Engineer: The target, beta-microseminoprotein, ends in a leucine, and that last residue lies in the site this nanobody faces.

The target sequence is: MKSLLGTLVVLATFVTLCNSQCYLIPNKNVALNECQDLDGVSHPLNSVWKTKDCKECTCGQDAISCCNTAAIPVDYDTDKCQKIFNTETCTFTVVEKKDPGKTCAVTGWVL

The starting nanobody is: QVQLQESGGGLVQAGGSLRLSCAASGNIFKYFATGWYRQAPGKEREFVAAINPNGITIYADSVKGRFTISRDNAKNTVYLQMNSLKPEDTAVYYCASGGNFYWGQGTQVTVSS

This is the structural model for those sequences.
Amino acid sequence: MKSLLGTLVVLATFVTLCNSQCYLIPNKNVALNECQDLDGVSHPLNSVWKTKDCKECTCGQDAISCCNTAAIPVDYDTDKCQKIFNTETCTFTVVEKKDPGKTCAVTGWVL
Amino acid sequence: QVQLQESGGGLVQAGGSLRLSCAASGNIFKYFATGWYRQAPGKEREFVAAINPNGITIYADSVKGRFTISRDNAKNTVYLQMNSLKPEDTAVYYCASGGNFYWGQGTQVTVSS
């Protein structure tokens, strides 16, 4: 019972993280031991690269796996504040919707 | 698969310093933001600091200016340098990474007055 419950919690957490932090692109070039990304660039099997929107991608046999490298703000006032992403620094900042020059407090991040 | 191991906790007098280490068994710090949470008895776990793969850091307001997070990629280790410690910093400190999927077991920091 404890082992099964612990396994289910880990699996549920992993699936949630994959849905919110990572995505998969099916690999059409399995026979060539390489992946083609969405921009048409070829990558060797098992290679790792960064995208311009700050994701870290890996070429696997079945799919390209891309995951966020940036901490994602999750605990802030979503009614008054919005998150803004900076591709130069690969960071989110959280600012007021009515005055984006003002930052909001963030008390929790998904790392 | 990936395991995080904290070290460097202990007992220290107020105003003192400690350095926590978080060692990983895999190449996680190159790909994910990594950082620290802490939990004091009877309180909710709270964010402390994080560093992303590009080296950009984030700090909770309560520790800004006193704590410094850093990373040594060669050692696959993230550090939290804690200066000017206060009794309010007493907590179990946890290392987290991989979208908060991977957590260490925690290391106790106790700051006496």

How do they meet?

Analyst: The structures are computed rather than measured, as is each verdict on whether a swap helps, harms or preserves binding. Numbering is sequential along each chain, with no antibody scheme. The target's tail, W109, V110 and L111, meets binder A33, Y37, F47, A50, I58 and N100. The binder's CDR1 also reaches target E56 and C67, and CDR2 reaches T69, C90 and T91.

Engineer: Suppose the binder carries G35→N in CDR1. Does it become a poorer binder?

Analyst: Yes, it is predicted to be poorer. G35 only grazes target L111, and the mutant cannot be placed reliably. Glycine has no side chain, so there may be little room for an amide here.

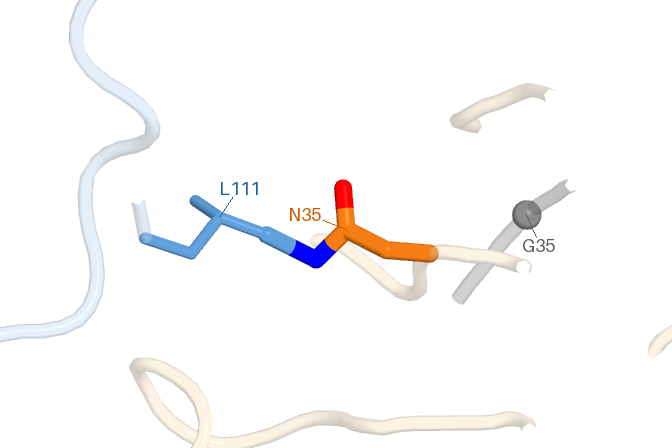
G35→N near target L111, with the old side chain in gray, the new one in orange and target residues in blue. Each close-up shows one of several predicted models, with close polar atoms joined by dashes; the text goes by what most predictions agree on, which may be fewer bonds.

Engineer: In the model, does I58→W in CDR2 tighten or loosen the complex?

Analyst: It loosens the modelled complex. Binder I58 rests against target W109, a branched hydrocarbon on a flat ring. The mutant has no dependable pose, perhaps because a second indole is too bulky for that fit.

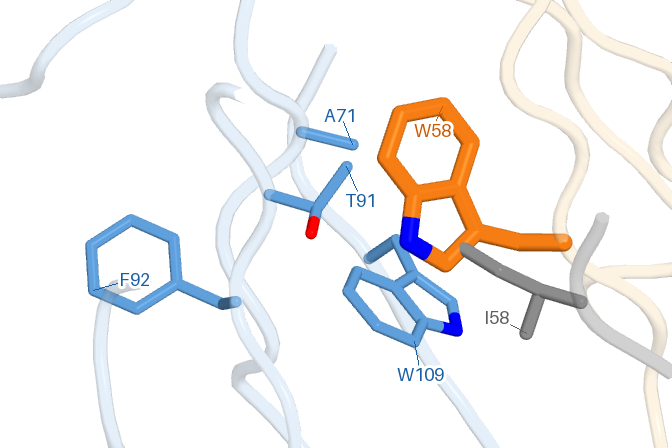
I58→W with target A71, T91, F92 and W109.

Engineer: Is the N52→D mutant, also in CDR2, a weaker or stronger partner?

Analyst: Weaker, by prediction. Binder N52 hydrogen-bonds to the backbone of target C90. Aspartate is similar in shape but charged, and its side chain cannot donate a hydrogen bond. Either could matter, though the mutant's contacts are too uncertain to say.

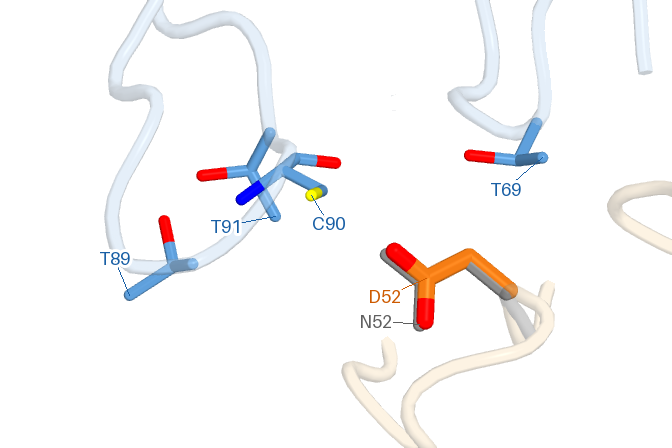
N52→D laid onto the earlier design's pose, with target T69, T89, C90 and T91.

Engineer: Suppose G35→M is present. Does binding suffer?

Analyst: Yes, predicted binding falls. Glycine's light touch on target L111 gives way to no trustworthy arrangement. Since polar asparagine and nonpolar methionine both lose here, size looks a likelier problem than polarity.

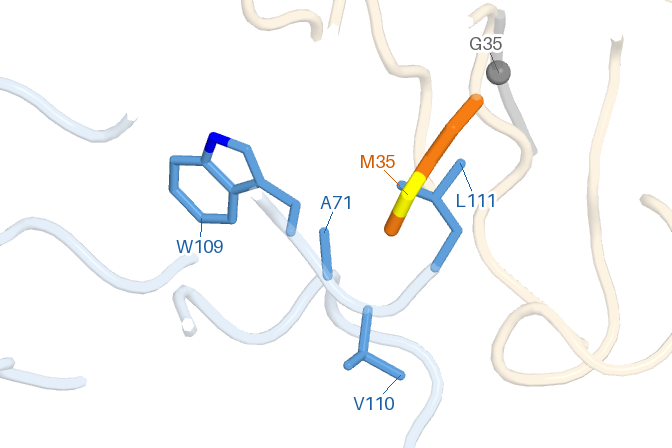
G35→M laid onto the earlier design's pose, with target A71, W109, V110 and L111.

Engineer: Does N100→Y in CDR3 tighten or loosen the computed complex?

Analyst: The computed complex loosens, so the starting design is still the running best. Binder N100 hydrogen-bonds to the backbone of target W109 and L111 and leans on V110. The mutant's placement is unclear, but a long aromatic side chain probably cannot reproduce the compact amide's bonds.

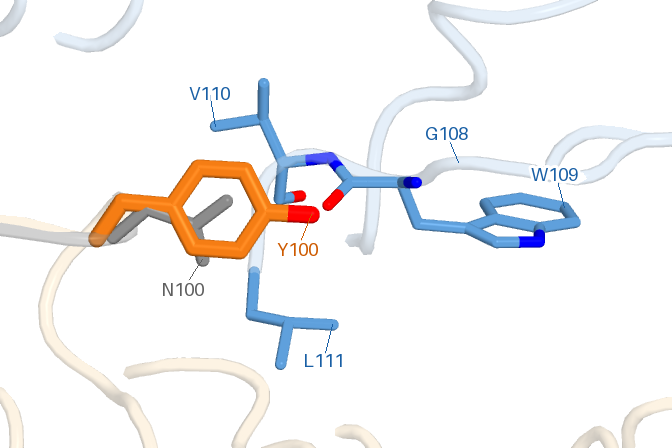
N100→Y laid onto the earlier design's pose, with target G108, W109, V110 and L111.

Engineer: Does Y31→N in CDR1 make a weaker or stronger partner?

Analyst: A stronger one in the prediction, and it becomes the running best. Binder Y31 lies against target E56, whereas N31 lies against C67. Its neighbor F32 now reaches target Q21 and C22 as well as C67, while binder F101 loses steady contact with target L17. The smaller side chain may let CDR1 settle more comfortably.

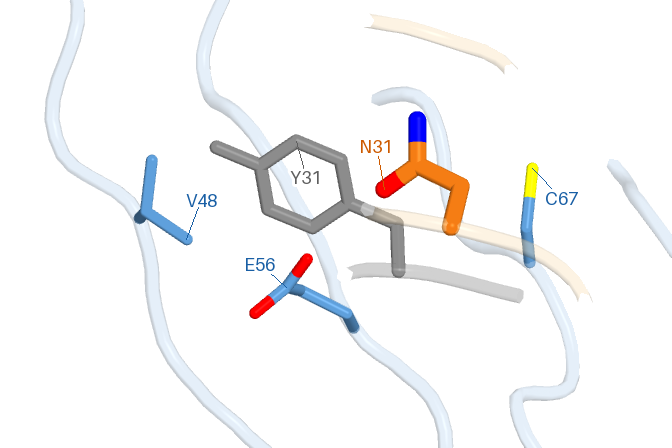
Y31→N with target V48, E56 and C67.

Engineer: Suppose F32→Y is added next door. Is the binder poorer for it?

Analyst: Yes, it is predicted to be far poorer. Binder F32 sits against target Q21, C22 and C67, and the mutant finds no convincing pose. Tyrosine adds only a hydroxyl, which suggests that the ring's tip lacks either space or a hydrogen-bond partner.

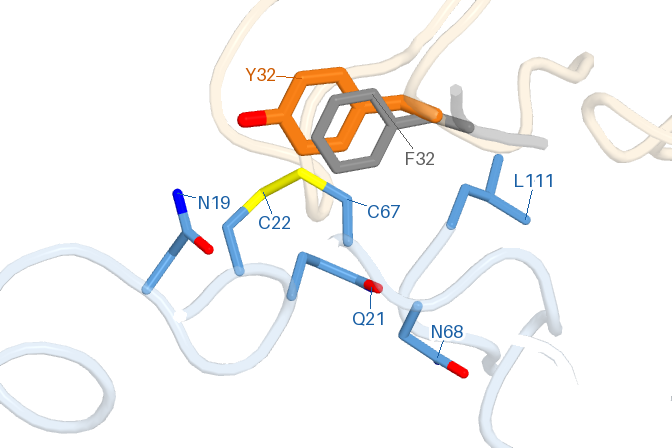
F32→Y with target N19, Q21, C22, C67, N68 and L111.

Engineer: In the model, is the complex tighter or looser with G98→L in CDR3?

Analyst: Much looser, as modelled. Binder G98 just brushes target N19 and L111, and with leucine the docking becomes uncertain. The loop may need glycine's small size or its freedom to bend.

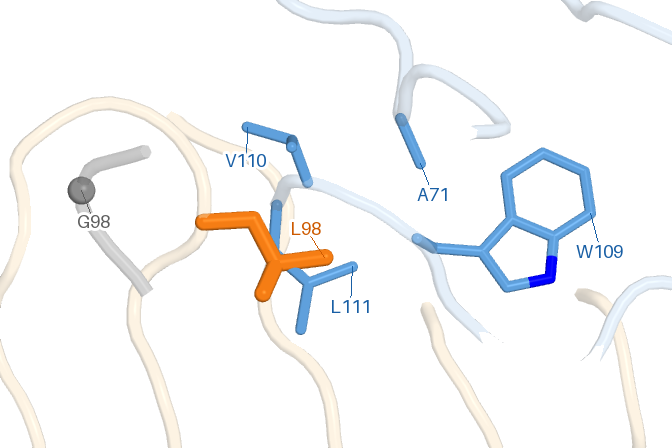
G98→L laid onto the earlier design's pose, with target A71, W109, V110 and L111.

Engineer: Is the neighboring S97→D mutant a weaker or stronger partner?

Analyst: Far weaker, the prediction says. Binder S97 has only marginal contact with target L111, and the mutant yields no reliable structure. L111 has a greasy side chain and ends the chain with a carboxylate, so a negative charge nearby is plausibly unwelcome.

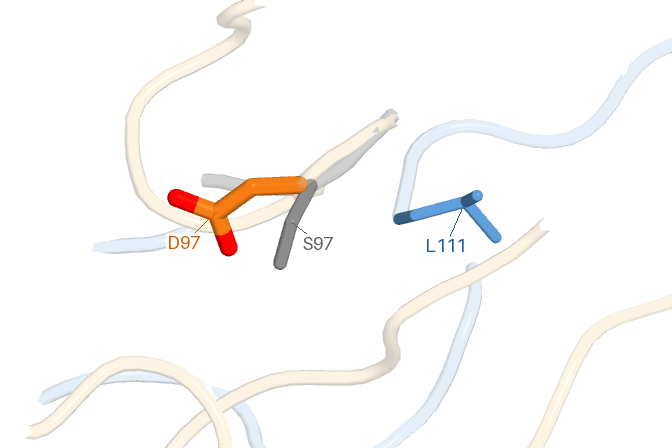
S97→D laid onto the earlier design's pose, with target L111.

Engineer: Suppose CDR2 carries P53→R. Does that make a poorer binder?

Analyst: Yes, a poorer one is expected. Binder P53 nestles against target T69, and where the mutant sits is unresolved. Replacing a compact, rigid ring with a long charged chain may cost both that contact and the loop's shape.

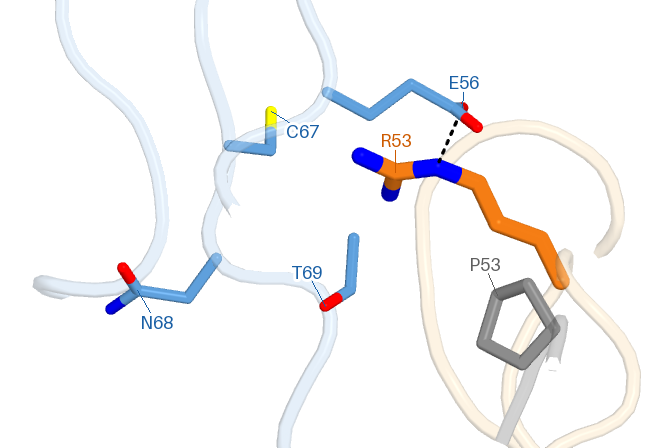
P53→R with target E56, C67, N68 and T69.

Engineer: Does A50→D in the same loop tighten or loosen the modelled complex?

Analyst: It loosens the modelled complex greatly. The methyl group of binder A50 touches target L111. No credible pose emerges for the mutant, but pressing a carboxylate against leucine would probably strip away its water with nothing in return.

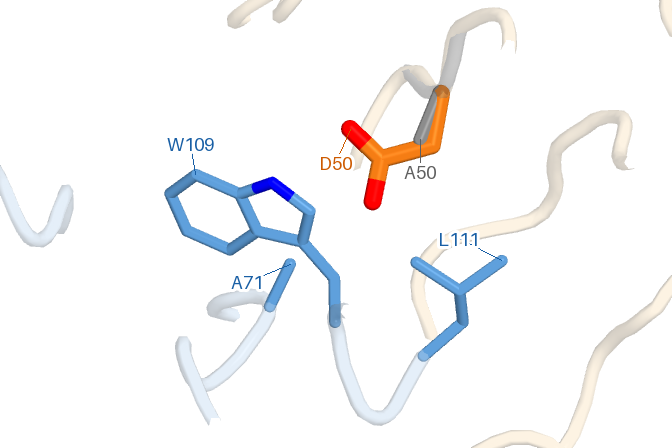
A50→D laid onto the earlier design's pose, with target A71, W109 and L111.

Engineer: With A96→L at the base of CDR3, is the nanobody a weaker or stronger partner?

Analyst: Much weaker, as computed, so the running best still carries only Y31→N. Binder A96 lies at the edge of contact with target L111, and the mutant has no well-defined placement. Leucine may crowd the target's tail or the nanobody's own fold.

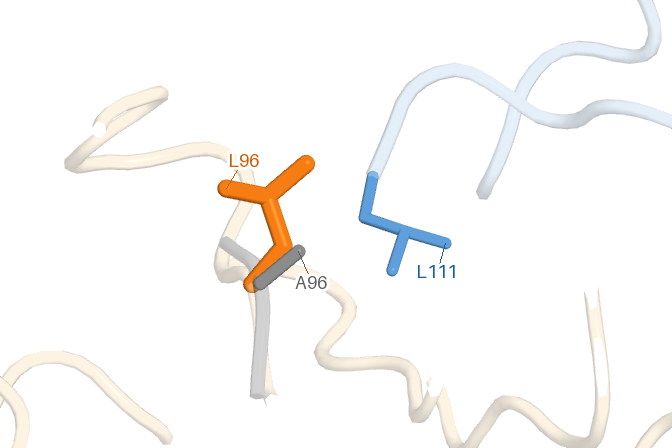
A96→L laid onto the earlier design's pose, with target L111.

Engineer: Suppose CDR3 carries F101→R. Does the binder become poorer?

Analyst: No, it is predicted to be far better, and the swap joins the running best. Binder F101 has no consistent target contact, while R101 lies against target C22 and C67. Neither is acidic, so arginine's flexible reach may matter more than charge pairing.

The interface also shifts elsewhere. Binder F32 leaves target C22 and gains E56, N68 and T69, while binder A33 gives up its packing and backbone hydrogen bond with target L111. The gain may owe something to this wider rearrangement.

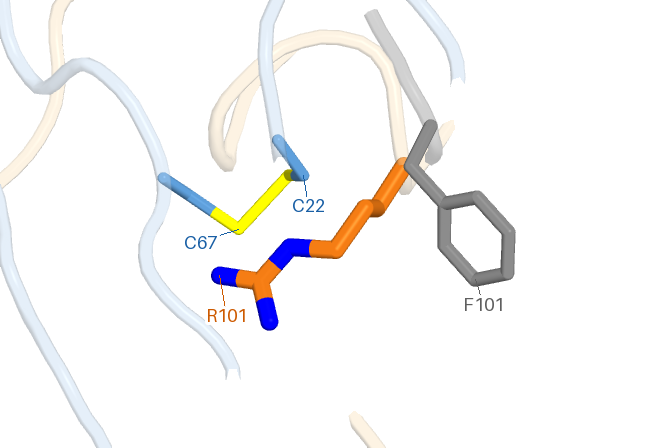
F101→R with target C22 and C67, the old binder laid onto the new pose.

Engineer: In the model, does G99→A in that loop tighten or loosen the complex?

Analyst: It tightens the modelled complex and is carried forward. Binder G99 only skims target Q21, C22, N68 and L111, whereas A99 settles against Q21 and C67. The added methyl seems to fill a small gap, and may also steady the loop.

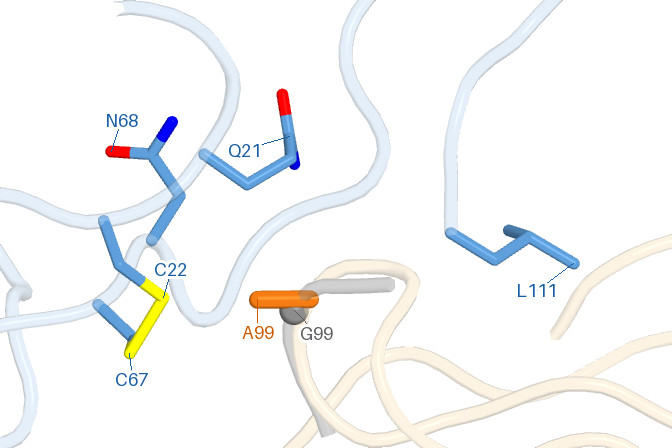
G99→A with target Q21, C22, C67, N68 and L111.

Engineer: Is the I56→V mutant in CDR2 a weaker or stronger partner?

Analyst: Apparently neither: predicted binding is about the same, and the running best keeps I56. That isoleucine touches target T91, while the shorter valine makes no lasting contact. This suggests that the contact contributes little.

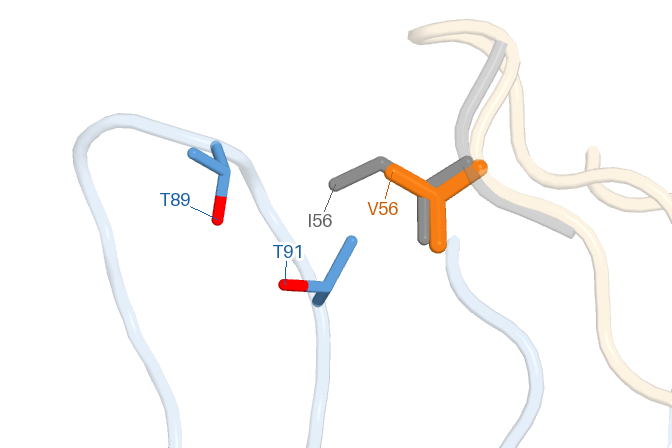
I56→V with target T89 and T91.

Engineer: Suppose N31→Y restores the original tyrosine. Is the binder poorer?

Analyst: Yes, far poorer in the prediction. Binder N31 by now only grazes target E56 and T69, and Y31 regains its packing against E56. However, binder N52 loses its hydrogen bond to the target A71 backbone and its contact with T91, bonding to the T89 backbone instead. The ring appears to gain a local contact at the expense of CDR2's seating.

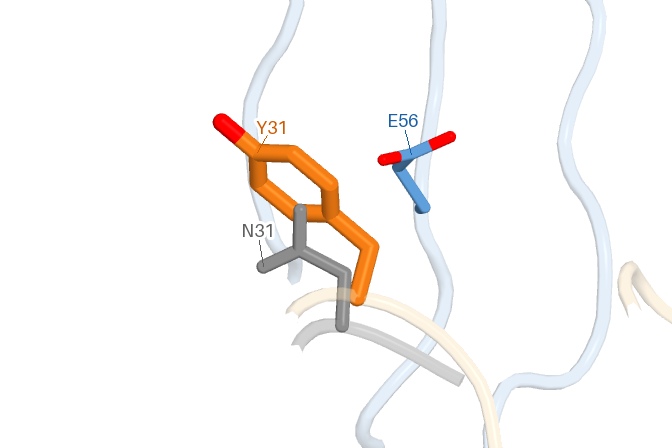
N31→Y with target E56.

Engineer: Does R101→G tighten or loosen the computed complex?

Analyst: The computed complex loosens sharply. Glycine keeps none of binder R101's packing on target C22 and C67. Binder A33 also loses target A70, and binder N52 loses target A71 and T91. New hydrogen bonds from binder A99 and N100 to the target L111 backbone do not compensate. Since glycine and phenylalanine both fall short, arginine seems to offer more than removal of a ring.

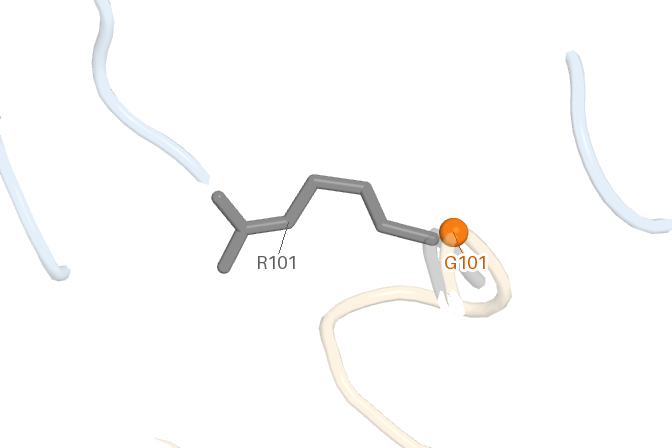
R101→G, the old binder laid onto the new pose, with no target residue close enough to draw.

Engineer: Is the F32→I mutant a weaker or stronger partner?

Analyst: Far weaker, by prediction. Binder F32 now spreads across target E56, C67, N68 and T69, and the mutant cannot be positioned with confidence. Isoleucine is hydrophobic too, but branched rather than flat. Together with the tyrosine result, this points to a need for a plain aromatic ring.

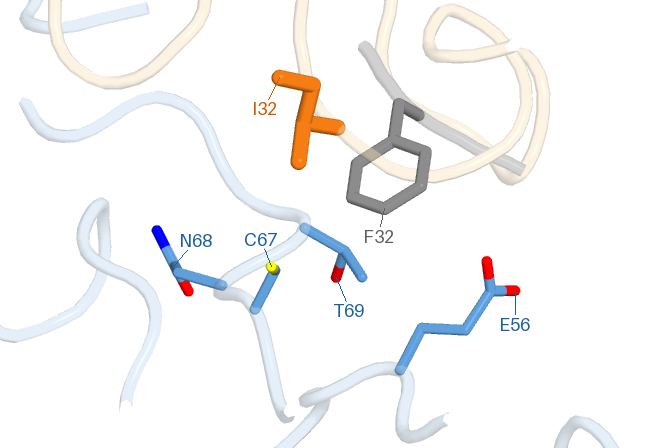
F32→I with target E56, C67, N68 and T69.

Engineer: Which design is best overall?

Analyst: The one carrying Y31→N + G99→A + F101→R. It is predicted to bind far better than the start, and its interface is modelled with confidence.

Its sequence is: QVQLQESGGGLVQAGGSLRLSCAASGNIFKNFATGWYRQAPGKEREFVAAINPNGITIYADSVKGRFTISRDNAKNTVYLQMNSLKPEDTAVYYCASGANRYWGQGTQVTVSS

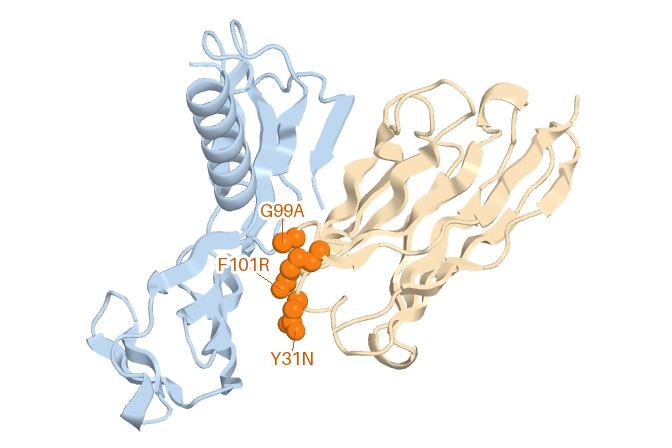
The whole final complex, with the target in pale blue, the binder in pale orange and the side chains that differ from the start as orange spheres.

Engineer: What does this target want from a binder?

Analyst: The predictions favor close packing around target C67. That means a plain aromatic ring at binder position 32, a methyl at 99 against target Q21 and C67, and a long arginine at 101 against C22 and C67. At binder position 31, asparagine is preferred to tyrosine.

They also favor a nonpolar cradle for target W109 and L111, made by binder F47, A50 and I58, with binder Y37 and N100 hydrogen-bonding to the tail's backbone. Binder A33, N52 and N54 bond to the backbone of target T69, A71 and T89 respectively, and binder P53 rests on T69. The roles of A33, Y37, F47 and N54 are inferred from contacts alone, and position 56 accepts isoleucine or valine.

What the predictions disfavor in the binder is added bulk at 35, 58, 96, 98 and 100, aspartate at 50, 52 and 97, arginine at 53, tyrosine or isoleucine at 32, and glycine or phenylalanine at 101. The small residues around the target's terminal leucine are best left small and uncharged, even where they hardly touch it.